Scientist: How does this 68-residue minibinder sit on its target, a DUF3293 domain-containing protein from Vibrio?

Target: MNMTNPLLNAYVNVCFRLSEQDLADWRGDTAVIITAWNPRSVRLAQFQNHQRNHALKSDLEHFRMFKLLVGNENFDWFEESYWVDISLKGGLTLAEKYQQNAIYWVDKKQVFLVYSVDKQLIYIGEIDDFLP

Starting binder: MSERERYRDKSLEELLEILDEYIRARKAKRFDIIFEYEDVFDYLTEENLQELYEYLKERGEEEFLPDI

Backbone model:
């Protein structure tokens, strides 16, 4: 991925706010982090974002998941998101459905950015690097 | 209190009070409250959109305004 891409910088310079108990109780080696907010990275009104996440949550009803926030360091910007025990392929299918440019893939403690368009996994760090 | 009990049988006025708490929590970065109340939007139905719009517009909360 091109380091001068503004979207790449936003995606790699994020923080995850989550319940440490939810993370400690997580029983898989892998997870997808996904949101339905702001399709194609275009800011929507918050009510629309919440309606989209309501639909996404319904699509995820059969998977284990917990809530998290994905945002910048100061959390002046963030998206309400889900940490889900869905396959990478399943996550990318939902990303396409909800017009998300990228999702995160977590494999053990490694975090990858995965673009919907080419499905390339880009290692961006360890999970602890993203916890405030 | 469970999330179901928090929202069960709430009037629109009561749901709007919860929405106000959520909005204040976002501005104050009270993330525990954000997690607690973010589901209020699942209970603000399309049938209430005009009242919700007027409520939010009157309070200057344009970023939360629904499409009408």
């Amino acid at each position: 991925m091109n380091m001068t891409n503004p979207l790449l910088n936003a995606y790699v310079n994020v923080c995850f706010r989550l319940s440490e108990q939810d993370l400690a109780d997580w029983r898989g080696d892998t997870a997808v982090i996904i949101t339905a907010w702001n399709p194609r990275s275009v800011r929507l009104a918050q009510f629309q974002n919440h309606q989209r996440n309501h639909a996404l949550k319904s699509d995820l009803e059969h998977f284990r998941m917990f809530k998290l926030l994905v945002g910048n360091e100061n959390f002046d910007w963030f998206e309400e998101s889900y940490w889900v025990d869905i396959s990478l392929k399943g996550g990318l299918t939902l990303a396409e459905k909800y017009q998300q440019n990228a999702i995160y893939w977590v494999d053990k403690k490694q975090v990858f950015l995965v673009y919907s368009v080419d499905k390339q996994l880009i290692y961006i760090g360890e999970i602890d690097d993203f916890l405030p | 209190m469970s999330e179901r009990e928090r929202y069960r049988d709430k009037s629109l006025e009561e749901l709007l009070e919860i929405l106000d708490e959520y909005i204040r929590a976002r501005k104050a970065k009270r993330f525990d409250i954000i997690f607690e109340y973010e589901d209020v939007f699942d209970y603000l139905t399309e049938e209430n959109l005009q009242e919700l719009y007027e409520y939010l517009k009157e309070r200057g909360e344009e970023e939360f305004l629904p499409d009408i």

Colleague: The structures and the verdicts on binding are all computed, not measured. The binder's third helix lays F31, I34 and F35 around target L69, with E38, D39 and D42 facing target K67 and K57. Binder Y22 hydrogen-bonds to target H50 and E80, while binder F41, L49 and L52 cover target F47. Each step modifies the template, the best design so far.

Scientist: Would I34S/F64Y bind better or worse than the template?

Colleague: Far worse, by prediction. Binder I34 rests on target L69 and binder F64 on target Q46, but the variant has no reliable pose. Serine may give up useful hydrophobic contact, though either mutation could be responsible.

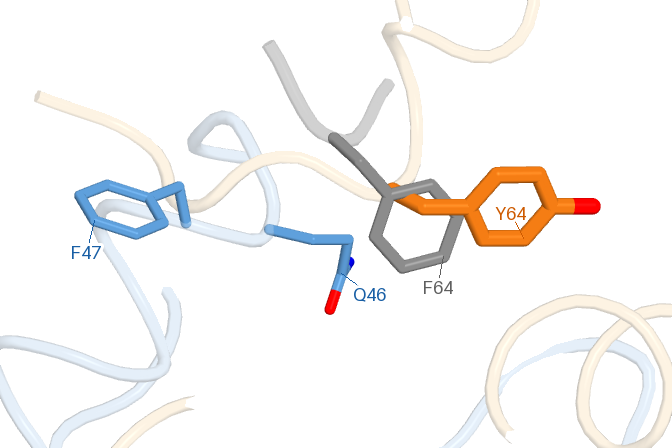
F64Y overlaid on the template's pose near target Q46 and F47, with the old side chain gray, the new one orange and target residues blue. Dashes in these pictures mark polar contacts in a single prediction; the discussion ignores those that don't recur across predictions.

Scientist: Is Y22H/K29R/F35A/F64V harmful or helpful?

Colleague: Very harmful, the prediction says, and the placement becomes uncertain. Alanine probably cannot fill the space binder F35 occupies against target R17, L18 and K67 through L69. Histidine may also miss Y22's hydrogen bonds.

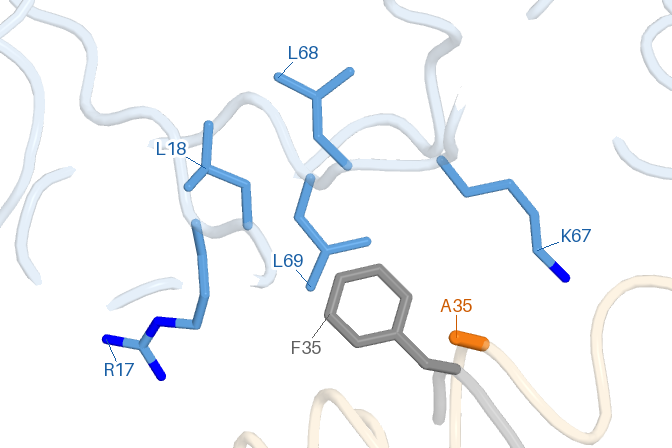
F35A with target R17, L18 and K67 through L69.

Scientist: If the binder carried E3Q/K29S/E63Q/F64V, would binding get stronger?

Colleague: No, it is expected to weaken sharply, with no dependable pose. The mutations remove the charges pairing binder E3 with target K67 and binder K29 with target D76, and alter the loop beside target Q46. Their effects cannot be separated.

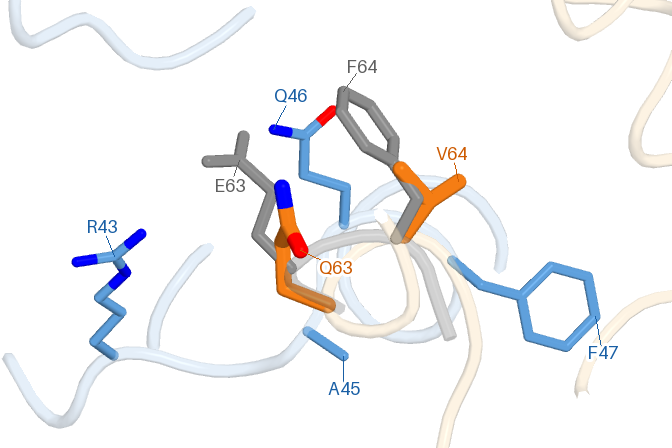
F64V and E63Q near target A45, Q46 and F47.

Scientist: How does F41L/L44F/L49M/D67G compare with the template?

Colleague: It is predicted to bind worse. Binder L41 still meets target F47 and H50, M49 still meets target F47, and the other mutated positions contribute little contact. Leucine may fit less snugly than an aromatic ring, but the contacts show no clear cause.

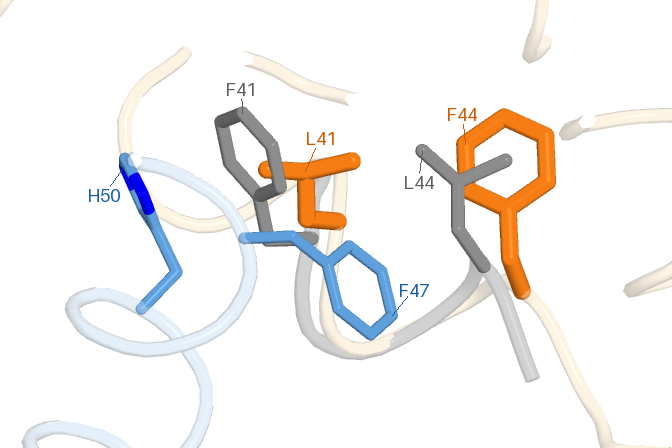
F41L and L44F with target F47 and H50.

Scientist: Does E38W/Y55H hurt or help?

Colleague: It helps in the model and becomes the template. Binder E38 paired with target K67 but sat near the like-charged target E80. Tryptophan trades that salt bridge for broad packing across target K67, L68, L69, E80 and Y82, and binder R26 now pairs with target E80. More buried surface and less repulsion plausibly explain the gain. Binder position 55 has no steady contact either way, though its effect isn't isolated.

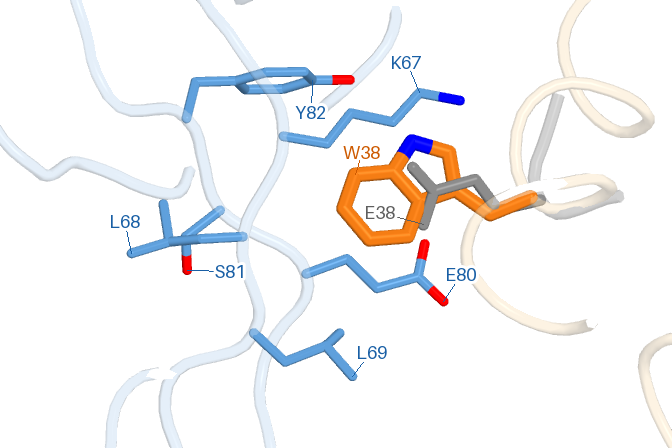
E38W with target K67 through L69 and E80 through Y82.

Scientist: Would R26P/P66S strengthen binding?

Colleague: No, predicted binding drops steeply and the pose is unresolved. Binder R26 reaches target W37, Q46, F78 and E80. Proline cannot offer that reach or charge and may distort the helix. Serine also replaces binder P66, which leans on target Q48.

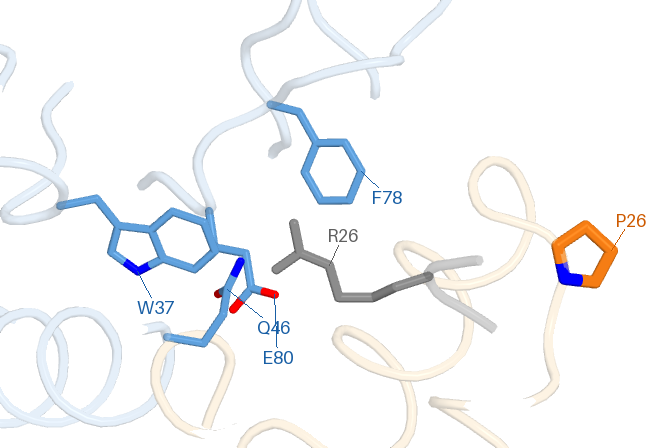
R26P overlaid on the template's pose near target W37, Q46, F78 and E80.

Scientist: Is Y22S/W38V better or worse?

Colleague: Much worse, as modelled, with no trustworthy placement. Both binder aromatics adjoin target E80, so shrinking them together probably hollows out the interface.

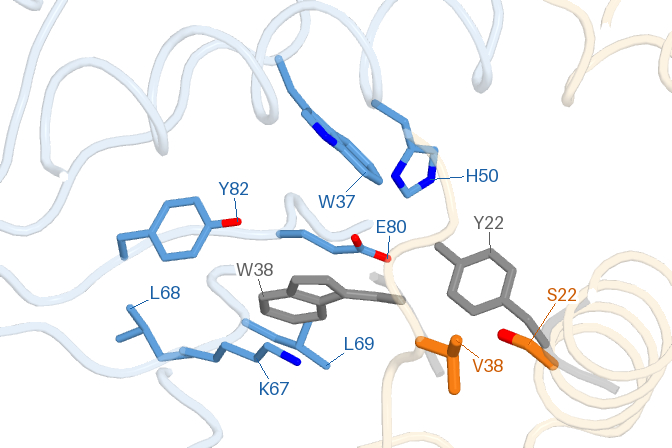
W38V and Y22S overlaid on the template's pose near target H50, K67, E80 and Y82.

Scientist: Is D39E/F64K harmful or helpful?

Colleague: Harmful, according to the prediction. Binder D39 bridges target K57 and K67, whereas the longer glutamate keeps only K67. Binder K64 loses phenylalanine's contacts with target Q46 and F47, and binder K29 parts from target D76. Side-chain length may matter at 39 even with the charge preserved.

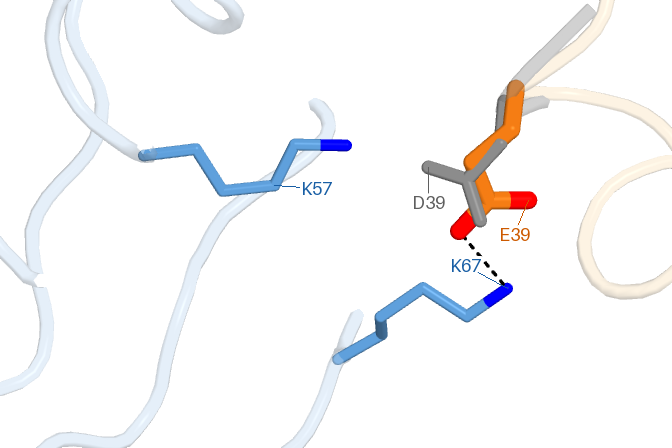
D39E with target K57 and K67.

Scientist: With F35I/F64R, would binding get stronger?

Colleague: No, it is expected to stay about the same, so the template stands. Binder I35 gives up target R17 and L68 but still packs against target K67 and L69, keeping the backbone hydrogen bond to K67. Binder R64 has no lasting contact. This suggests neither phenylalanine is indispensable, though the mutations could offset each other.

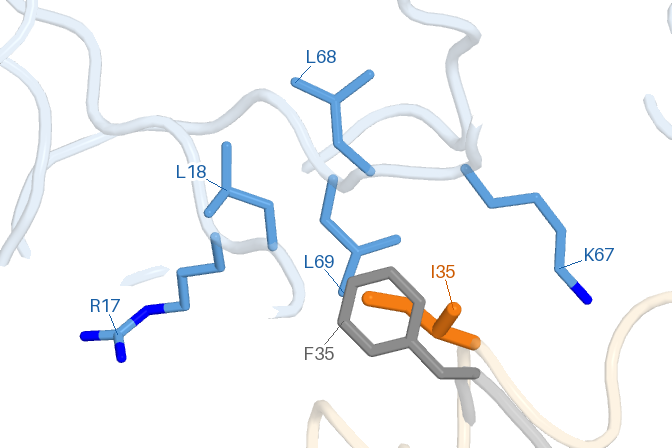
F35I with target R17, L18 and K67 through L69.

Scientist: Would K10Y/I33A do better or worse?

Colleague: Better, by prediction, making it the new template. Neither position holds a steady target contact before or after. Elsewhere, binder R26 gains packing against target Q46 and binder F64 against target F47, while binder E3 and K29 lose salt bridges. The contacts don't really explain the gain.

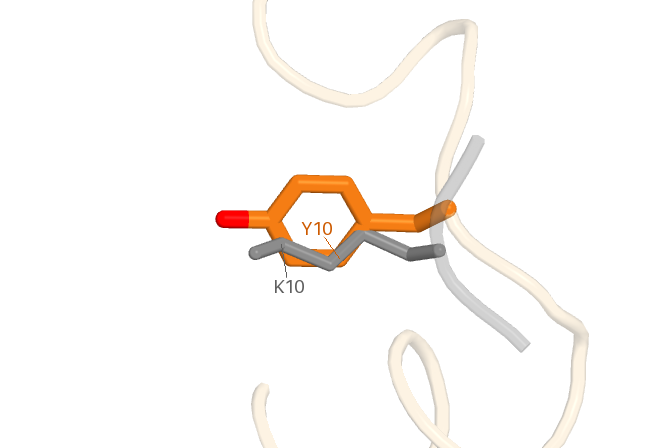
K10Y, with no target residue close enough to be drawn.

Scientist: Does F31W/W38I help or harm?

Colleague: The model indicates severe harm and gives no credible pose. Binder F31 nestles among target R17, L69, F75 and F78, where tryptophan may be too bulky. Isoleucine at 38 offers less surface and cannot make tryptophan's hydrogen bond to target Y82.

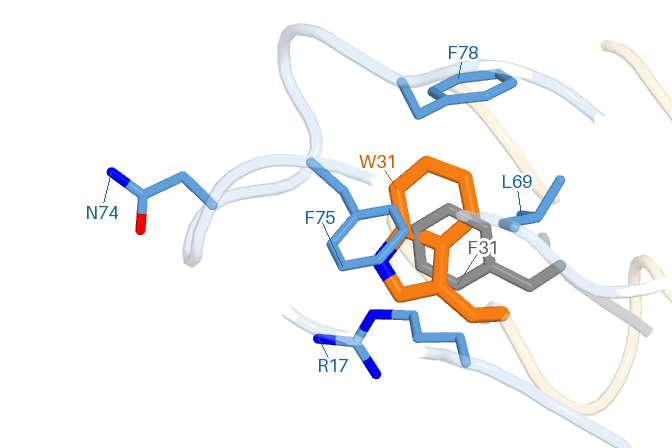
F31W with target R17, L69, F75 and F78.

Scientist: Would carrying Y22R/R26W/D39Q/D42E tighten binding?

Colleague: No, it is predicted to be far weaker, and the pose is in doubt. Binder R26 loses the charge that pairs with target E80, and binder D39 the charge that pairs with target K57 and K67. With binder Y22 and D42 also replaced, no single cause stands out.

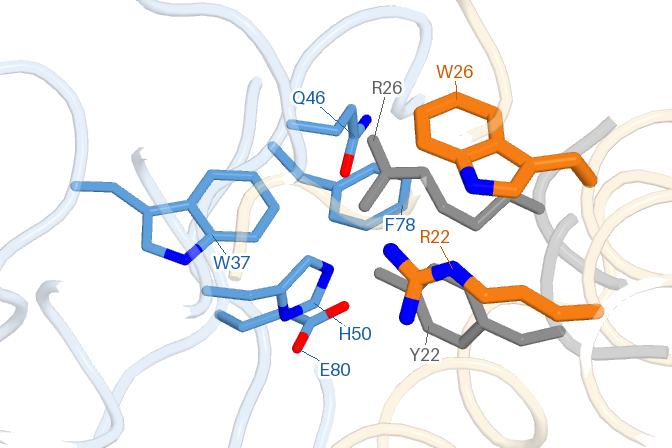
R26W and Y22R overlaid on the template's pose near target Q46, H50, F78 and E80.

Scientist: Where does D42N/L44S stand against the template?

Colleague: Far below it in predicted binding. Binder N42 still touches target H54 but loses aspartate's hydrogen bond to it and the salt bridge to target K57. Binder position 44 loses its backbone hydrogen bond to target Q51. Polar links seem to be surrendered with too little in return.

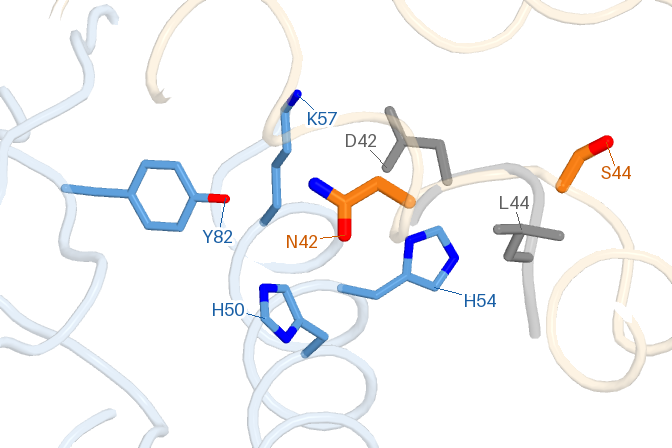
D42N and L44S with target H50, H54 and K57.

Scientist: Is E3Y/D9G/F35L/Q50E harmful or helpful?

Colleague: Harmful, as computed. Binder Y3 gains packing against target K57, and L35 keeps phenylalanine's contacts while adding target L18. Binder positions 9 and 50 have no steady contact. However, binder R26 lets go of target W37, Q46 and E80, which may outweigh those gains.

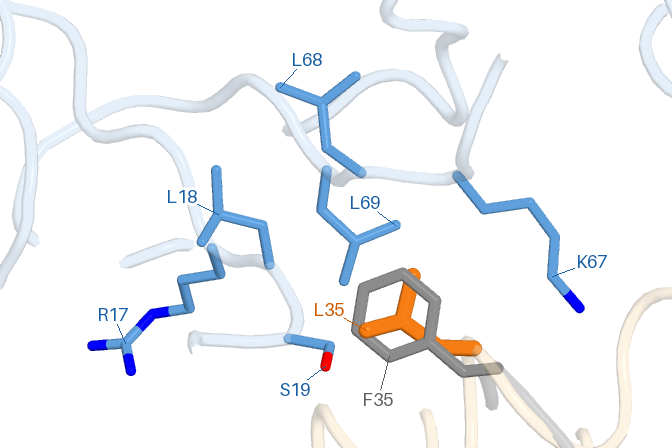
F35L with target L18 and K67 through L69.

Scientist: If the binder had W38F/D42S, would it hold more strongly?

Colleague: No, a large weakening is predicted. Binder F38 preserves the packing but cannot hydrogen-bond to target Y82. Binder S42 only grazes target H54 and loses the salt bridge to target K57. Both losses may contribute.

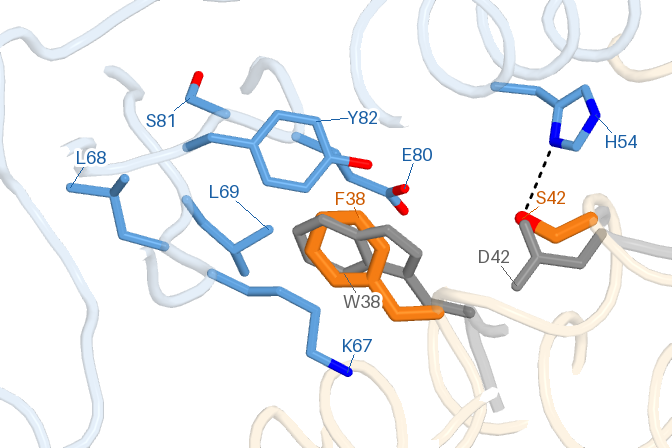
W38F and D42S with target H54, K67, E80 and Y82.

Scientist: Would F35I/D42L/T45L/D67E bind better or worse?

Colleague: Better, the model says, so it becomes the template. Binder L42 exchanges aspartate's polar links for packing against target H50 and H54. Binder L45 lies against target F47, H50 and Q51, where threonine made only glancing contact. Binder I35 keeps target K67 and L69 but drops L68, and binder E67 merely brushes target A45 and Q48. The leucines probably extend the nonpolar face along the target's helix, which asparagine or serine at 42 would do poorly, but no mutation is isolated.

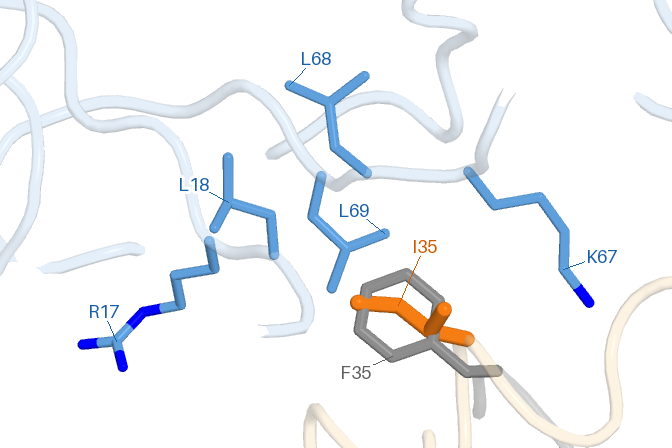
F35I with target R17, L18 and K67 through L69.

Scientist: Which design is best overall?

Colleague: That one, carrying K10Y/I33A/F35I/E38W/D42L/T45L/Y55H/D67E. It is predicted to bind far better than the start, with a confidently modelled interface.

Final binder: MSERERYRDYSLEELLEILDEYIRARKAKRFDAIIEYWDVFLYLLEENLQELYEHLKERGEEEFLPEI

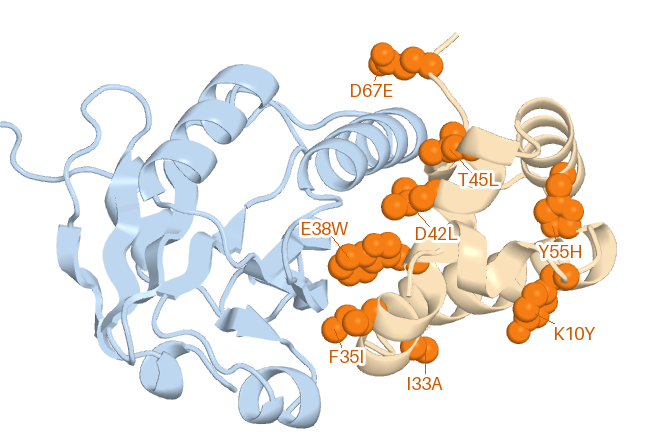
The final complex, with the target pale blue, the binder pale orange and side chains differing from the start as orange spheres.

Scientist: So what does this target want from a binder?

Colleague: The predictions favor broad packing on its strands and helix. Over the strands, that means binder F31 and I34 by target L69 and F78, a sizeable hydrophobe at 35, and tryptophan at 38, which both packs and hydrogen-bonds to target Y82. Along the helix, they favor binder F41, L42 and L45 against target F47, H50 and H54, with binder L49 and L52 also covering F47. Binder Y22 and R26 supply polar partners for target E80, and the short, acidic binder D39 suits target K57 and K67.

They disfavor shrinking binder positions 22 and 38, enlarging 31, replacing R26 or D39, and putting a small neutral polar residue at 42. Because the mutations always come in groups, each single-position preference remains an inference.